Mutating a nanobody against a DUF2116 family Zn-ribbon protein

The target, a DUF2116 family Zn-ribbon domain-containing protein from Saprospiraceae, had this sequence: MKGKCKLCNDTFVGRAGKMFCTIKCKNIYHKDLIQKTNFAAIPTDKILHRNRSILFEIMDAGNFKQKKVERKLLDSKKFNWHHYTHVHKNVKGKLLQIIYDYSWMIFSDQEVLIKKVNKITR

The starting nanobody was: QVQLQESGGGLVQPGGSLRLSCAASGSISSMLNLGWYRQDPGKGRELVALISEKGGTDYAGSVKGRFTISRDNAKNTVYLEMSSLKPEDTAVYYCNALKEITIIDYDEFWGQGTQVTVSS

A model of the two together, with the target as the first chain:
């Protein structure tokens, strides 16, 4: 059957459903798709990476697995409270916000509990 | 339930030293956030010192260089060595521990407190 390569637009002969004339064209197409997605993600990734760096530094480069801190400490470092990667919610409605391998949650009216998350990212 | 009991408080002259101890009724090796807090009359409790399971420490600015926190997991005990004591250090000192139950749920334990009074 004749098909049209999704990358180079050349006509080729192959089985039904084949979308690329060569494995090279297939690989270039998918690499470009990934690169375009990465480029679009840059502004948000910078915020998330900075938030993670703030938490990492507060946790003394991993020396603390959990640490109770004042909210104003995070505010003084200009932590972005609205950007995280994931949220867990327990049956009582308590929220745990996750930024990759760290988490934070409201502990009291003035305090936040920061934790190293070793297994759960989903 | 873990019980925490402070000891070693008392009356001391300015410039003196004290060692506070916090004995736990269970293993502290599973507790990841051990620390000392203090409370002045009419104020909330303030952090004095924290120690991590890896031995990392963090101190309030007002006590840095004068106080040293340590832990002995074999004895289930946390210590606060206090030196160069000032009248401003007068407070009830509380031992605190956090124990993780799940990723989102934890238990917090407080001792009954021990009085430290720095007065001439």
């Amino acid at each position: 059957m004749k098909g049209k390569c999704k990358l180079c637009n050349d006509t080729f002969v192959g089985r039904a459903g084949k979308m690329f004339c060569t494995i090279k064209c297939k690989n270039i197409y998918h690499k470009d798709l990934i690169q375009k997605t990465n480029f679009a993600a840059i502004p948000t990734d910078k915020i998330l990476h900075r938030n993670r760096s703030i938490l990492f530094e507060i946790m003394d480069a991993g020396n603390f697995k959990q640490k109770k801190v004042e909210r104003k400490l995070l505010d003084s470092k200009k932590f972005n409270w609205h950007h995280y990667t994931h949220v867990h919610k327990n049956v009582k409605g308590k929220l745990l916000q996750i930024i990759y391998d760290y988490s934070w949650m409201i502990f009291s009216d003035q305090e936040v509990l920061i934790k190293k998350v070793n297994k759960i990212t989903r | 339930q873990v019980q925490l009991q402070e000891s070693g408080g008392g009356l001391v002259q300015p410039g003196g030293s004290l060692r506070l101890s916090c004995a736990a009724s269970g293993s502290i090796s599973s507790m990841l956030n051990l620390g000392w807090y203090r409370q002045d009359p009419g104020k909330g409790r303030e952090l004095v010192a924290l120690i991590s399971e890896k031995g990392g420490t963090d101190y309030a600015g007002s006590v840095k260089g004068r106080f040293t926190i340590s832990r002995d997991n074999a004895k289930n005990t946390v210590y606060l060595e206090m030196s160069s004591l000032k009248p401003e250090d007068t407070a009830v000192y509380y031992c605190n521990a956090l124990k993780e139950i799940t990723i989102i749920d934890y238990d917090e334990f407080w001792g009954q407190g021990t009085q430290v009074t720095v007065s001439s």

The site was a lysine-rich set of strands with an adjoining loop. Binder CDR1 and CDR2 met the target from loop residues N63 and F64 to strand residues Q66 and K67. CDR3 covered target L96, M105, F107 and L113, and formed salt bridges with target K68 and K115. Numbering is sequential along each chain, not an antibody scheme. All structures and binding outcomes here came from computer prediction, and none was measured. Each mutant was built on, and compared with, the best design to that point, called the working design.

1. L32R+S52D changed CDR1 and CDR2 together. Binder L32 had rested against target Q66, while S52 touched target F64 and hydrogen-bonded to the backbone of N63. The predicted outcome for engagement of the target was a loss, and the starting sequence remained the working design. The mutant could not be placed reliably. An arginine may be unwelcome among so many target lysines, but the two mutations could not be separated.

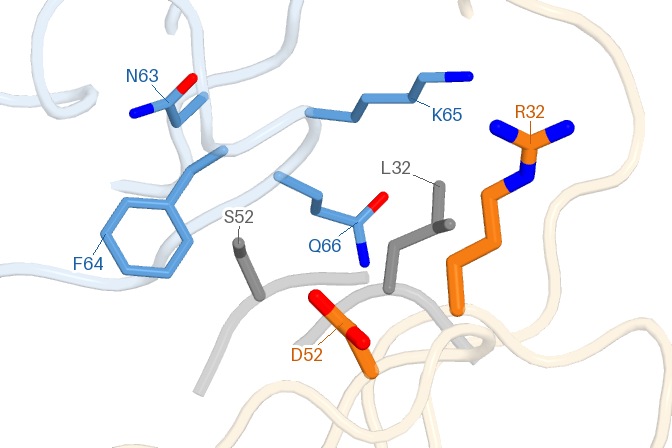
L32R+S52D near target N63, F64, K65 and Q66, with old side chains in gray, new ones in orange and target residues in blue. Each close-up shows one of several predicted models, with close polar atoms joined by dashes; the text goes by what most predictions agree on, which may be fewer bonds.

2. L50Q replaced a CDR2 leucine that lay against target F64 and K67. The modelled grip tightened greatly, and this became the working design. Q50 contacted target K68 and hydrogen-bonded to its backbone. The pose also shifted: binder N33 and the backbone of L32 gained hydrogen bonds to target Q66, framework Y37 gained one to K68, and S52 left N63 and F64. An amide can satisfy exposed backbone groups on a strand as leucine cannot, which probably helped seat the nanobody.

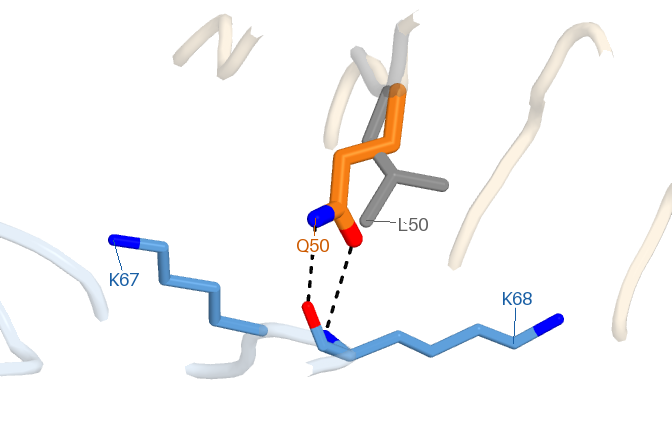
L50Q beside target K67 and K68, with the old binder superimposed on the new pose.

3. L98F enlarged a CDR3 side chain that sat on target F107 and L113. Predicted binding fell steeply, and the leucine stayed. No dependable complex emerged. Although phenylalanine is also hydrophobic, its broad, rigid ring probably did not fit the space that leucine filled.

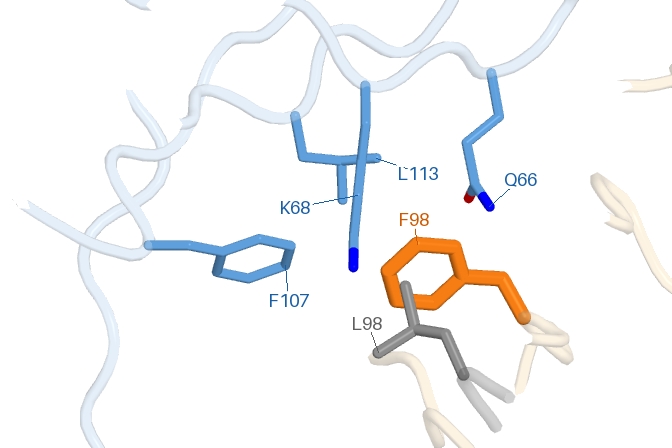
L98F with target Q66, K68, F107 and L113.

4. N96R altered the base of CDR3, where the asparagine hydrogen-bonded to target K68. The computed result was a large loss of engagement, and the mutation was dropped. The binding mode became uncertain. Arginine would have put a long, positive side chain where a short acceptor had received the lysine, so repulsion and crowding were both plausible.

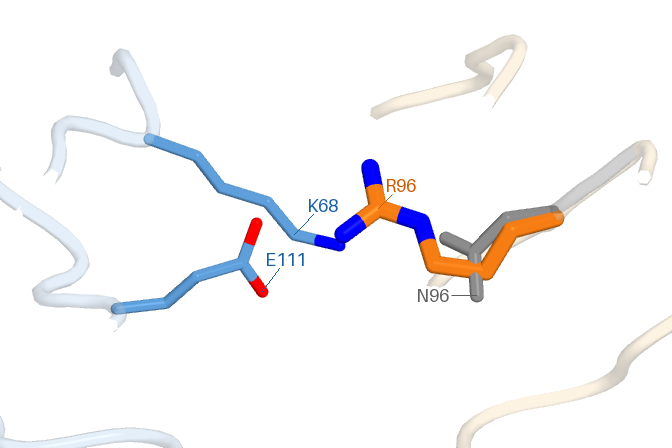
N96R near target K68 and E111, overlaid on the earlier pose.

5. S52T+I104F paired a CDR2 serine that only grazed target Q66 with a CDR3 isoleucine nestled among target H88, K89, N90, L95, L96 and M105. The predicted grip loosened, and neither mutation was kept. T52 touched target F64. F104 retained H88 and L96, reached target I98 and V117, and made a backbone hydrogen bond to N90, but left K89, L95 and M105. Binder D105, Y106 and D107 picked up contacts with target V91 and K92, while Y106 lost its hydrogen bond to K115. The ring may have pulled CDR3 into a poorer position, though a contribution from T52 could not be excluded.

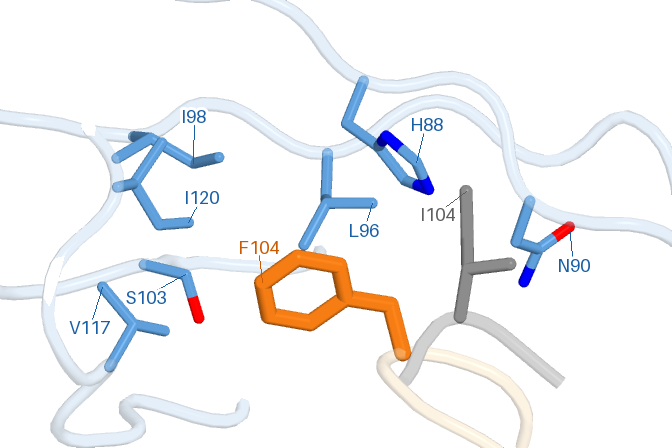
I104F among target H88, N90, L96, I98 and V117.

6. I104F+Y106L combined the same phenylalanine with a second CDR3 mutation. Binder I104 occupied the patch around target L96, and Y106 lay across target M105, F107 and L113 while hydrogen-bonding to K115. Computed binding dropped sharply, leaving the working design as it was. There was no trustworthy pose. Since F104 had still allowed one in mutant 5, suspicion fell on losing the tyrosine's ring and hydroxyl, but Y106L was not tested alone.

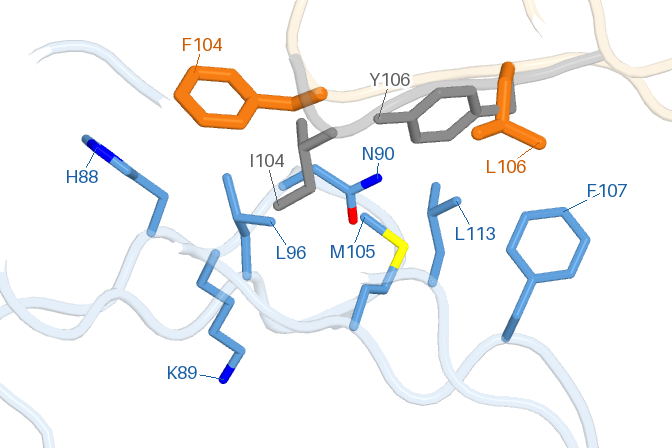
I104F+Y106L overlaid on the earlier pose, near target H88, N90, L96, M105, F107 and L113.

7. S52E+G56N changed two CDR2 residues, the serine that brushed target Q66 and a glycine with no consistent target contact. The predicted effect on engagement was an improvement, and both mutations entered the working design. E52 lay against target F64 and Q66, and N56 contacted F64 and hydrogen-bonded to the backbone of N63. The longer side chains apparently recovered the target loop from which S52 had withdrawn in mutant 2, although their separate shares were unknown.

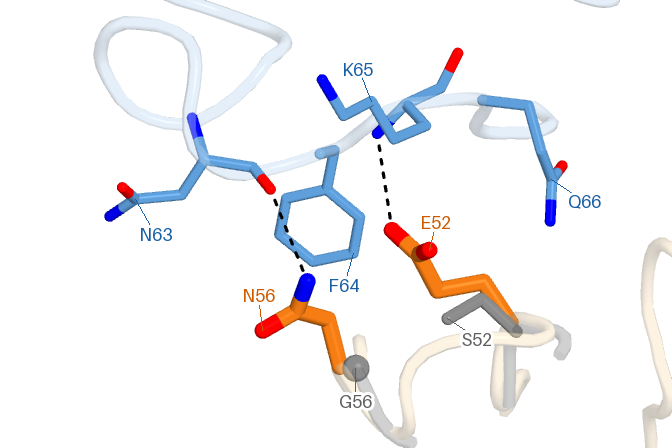
S52E+G56N alongside target N63, F64, K65 and Q66.

8. E53G+N96D removed a CDR2 glutamate that scarcely reached target Q66 and put an acid in place of the asparagine bonded to target K68. The modelled grip neither tightened nor loosened appreciably, so the pair was not adopted. G53 remained marginal, and D96 formed a salt bridge with K68. Set beside N96R, this suggested that the position suited a short partner for the lysine, with no evident reward for charge, unless E53G masked one.

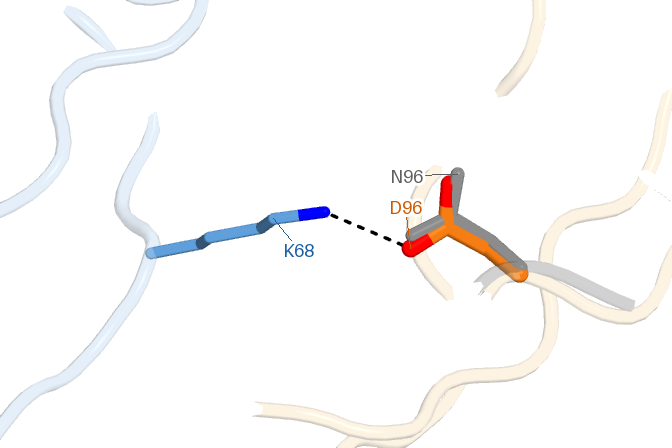
N96D facing target K68.

9. L32I+Q50L changed the shape of the CDR1 leucine, which touched target Q66 and bonded to it through the backbone, and reverted the glutamine bonded to the backbone of target K68. Predicted binding went far down, and the working design stood. The nanobody found no convincing placement. Given mutant 2, removal of the glutamine's hydrogen bond was the likelier cause, though this pair alone could not establish that.

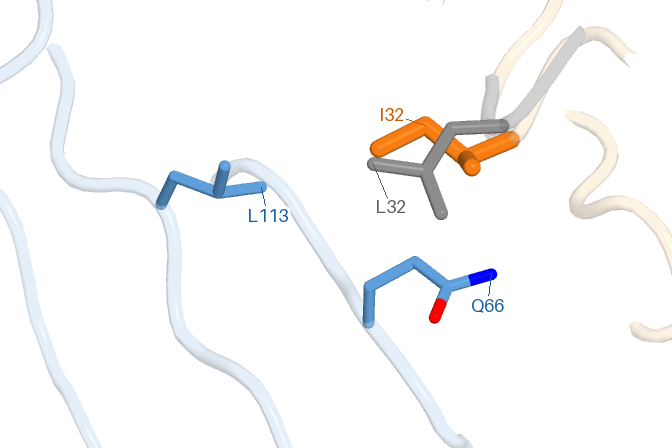
L32I beside target Q66 and L113.

10. L34N made a CDR1 residue polar at a position with no regular target contact. The outcome was a large predicted loss, and the leucine was retained. N34 did not engage the target either, but neighboring binder N33 stopped packing against target K68. This position usually points into a nanobody's core, so a buried amide may have disturbed the support for CDR1.

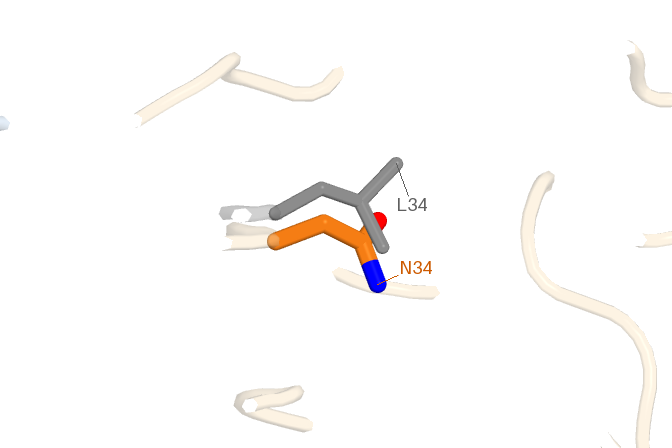
L34N, with no target residue near enough to be drawn.

11. L32Y+L98R replaced two binder leucines, the first against target Q66 and the second on target F107 and L113. The computed grip weakened drastically, and both mutations were discarded. The complex had no well-defined arrangement. Arginine would have brought bulk and charge to a hydrophobic spot where phenylalanine had already fared badly, and the tyrosine might have added crowding of its own.

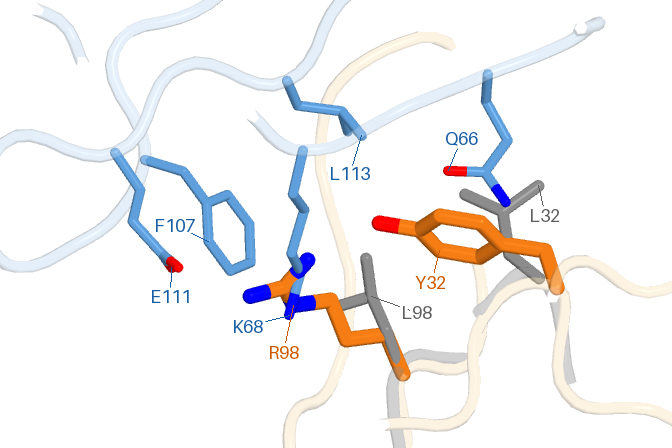
L32Y+L98R overlaid on the earlier pose, near target Q66, K68, F107, E111 and L113.

12. L32I, now alone, swapped the leucine against target Q66 for its isomer. Predicted binding stayed about level, and the working design kept L32. Isoleucine preserved both the packing and the backbone hydrogen bond to Q66, and binder I104 gained a contact with target L95. A similarly sized aliphatic residue evidently served as well, which pointed to Q50L as the main problem in mutant 9.

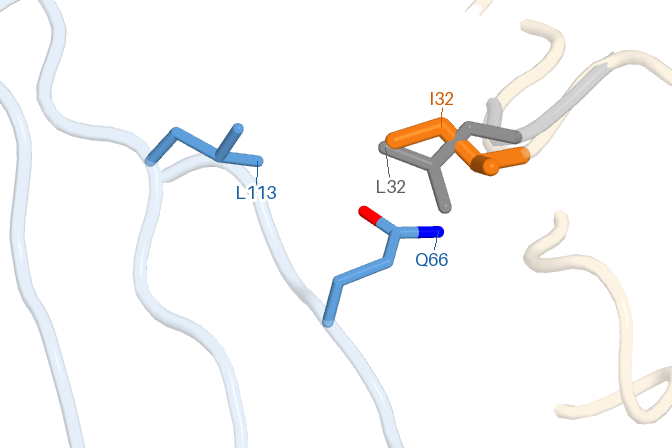
L32I next to target Q66 and L113.

13. N33W+D105A removed two hydrogen-bonding side chains. N33 in CDR1 had bonded to target Q66 and touched Q66 and K68, and D105 in CDR3 had bonded to target N90. The modelled consequence for engagement was a severe loss, and the pair was set aside. No credible pose was obtained. Tryptophan may have been too large for the space beside the strand, or the bond to N90 may have mattered, or both.

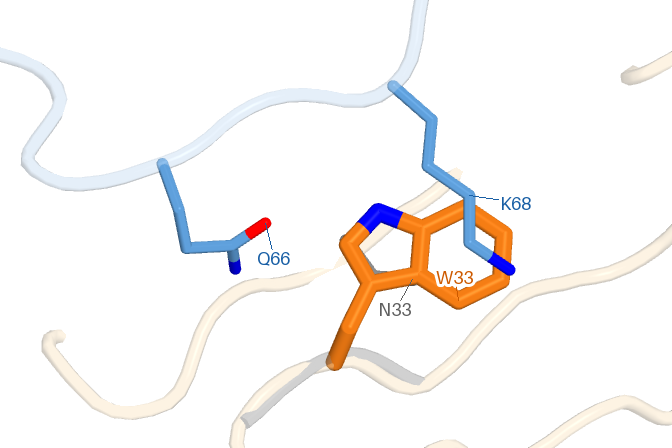
N33W overlaid on the earlier pose, near target Q66 and K68.

14. T57L changed a CDR2 threonine that made only glancing contact with target F64. The predicted grip loosened greatly, so the threonine stayed. The mutant's position on the target was left unresolved, which so slight a contact did not explain. Threonine suits extended backbone and may have helped hold binder N56 and D58 in place.

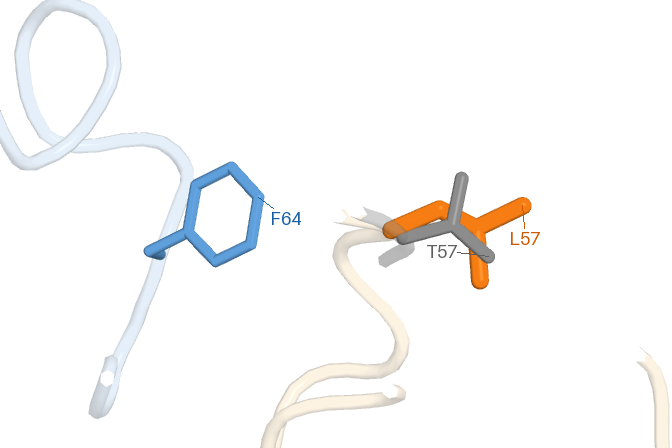
T57L overlaid on the earlier pose, near target F64.

15. N33L put a hydrophobic side chain of similar size in place of the CDR1 asparagine that bonded to target Q66 and touched Q66 and K68. Computed binding rose, and this became the working design. L33 gave up the hydrogen bond but lay along target Q66, K67 and K68. Binder L32 now reached target L113, Q50 touched K67, and E52 bonded to the backbone of Q66, while E108 lost contact with F107. Glutamine and lysine have nonpolar stems, and covering them was apparently worth more than the asparagine's bond.

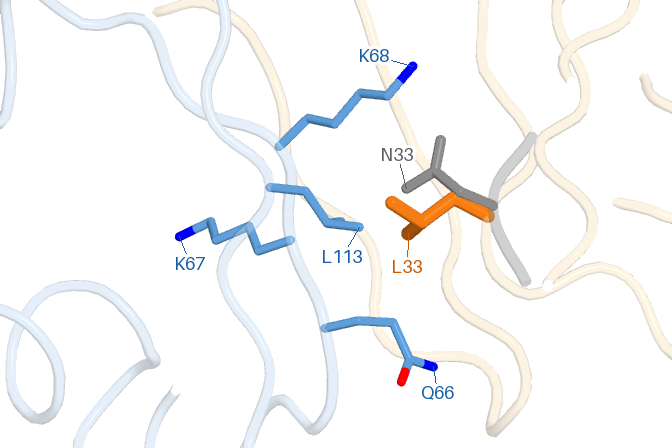
N33L with target Q66, K67, K68 and L113.

16. L32I+I104Y changed the leucine now touching target Q66, L113 and K115, and the isoleucine against target H88, K89, N90, L96 and M105. The predicted outcome was essentially no change, and the mutant was not carried forward. I32 held Q66 but lost L113 and K115, and binder E52 no longer packed against Q66. Y104 hydrogen-bonded to H88 and, through its backbone, to N90, packing only on H88 and L96. The new bonds may have offset the lost packing.

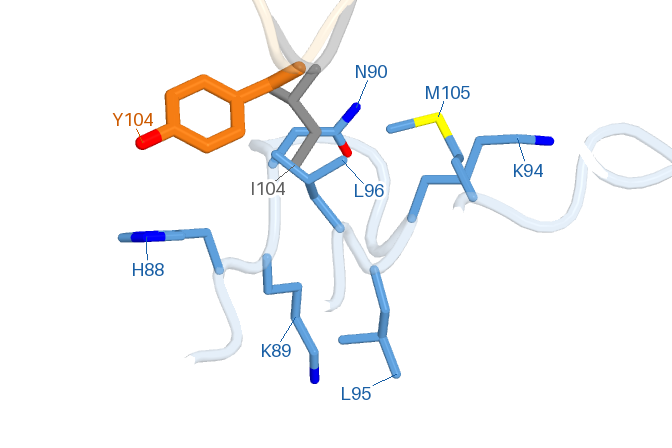
I104Y among target H88, K89, N90, L96 and M105.

The best design overall was mutant 15, carrying N33L+L50Q+S52E+G56N. It was predicted to bind far better than the starting nanobody, although its modelled interface was only moderately certain.

Its sequence was: QVQLQESGGGLVQPGGSLRLSCAASGSISSMLLLGWYRQDPGKGRELVAQIEEKGNTDYAGSVKGRFTISRDNAKNTVYLEMSSLKPEDTAVYYCNALKEITIIDYDEFWGQGTQVTVSS

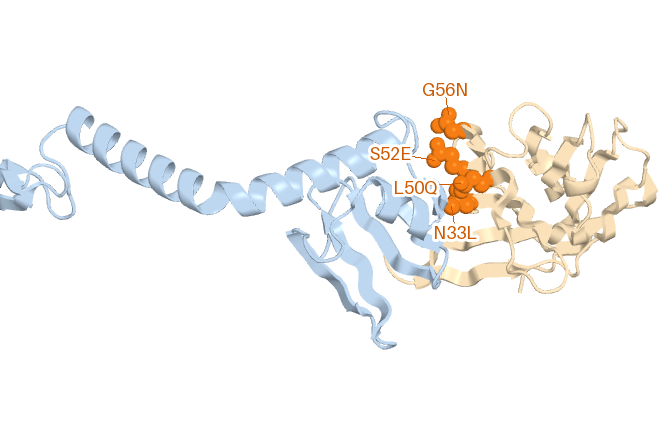
The final complex, with the target in pale blue, the binder in pale orange and side chains that differ from the start as orange spheres.

The predictions favored a binder that followed the target from N63 to K68 with both backbone hydrogen bonds and close packing. That meant glutamine at binder position 50 for the backbone of K68, the E52 and N56 pair for N63 through Q66, and moderate aliphatic side chains in CDR1: leucine at 33, and leucine or isoleucine at 32. Target K67, K68 and K115 were met by the acids D58, E108 and E100, which were never varied, and K68 also took a short acceptor at binder 96.

On the target's hydrophobic patch, the predictions favored leucine at binder 98 for F107 and L113 and, less directly, retaining Y106. Isoleucine at binder 104 covered target L96 and M105, and aromatic replacements brought no gain in the pairs tried. The changes to avoid were arginine facing K68, extra bulk at binder 98 and leucine at 50, with tryptophan at 33 and arginine or tyrosine at 32 suspect from paired mutations only. Binder L34 and T57 were best left alone, although they made little or no contact with the target.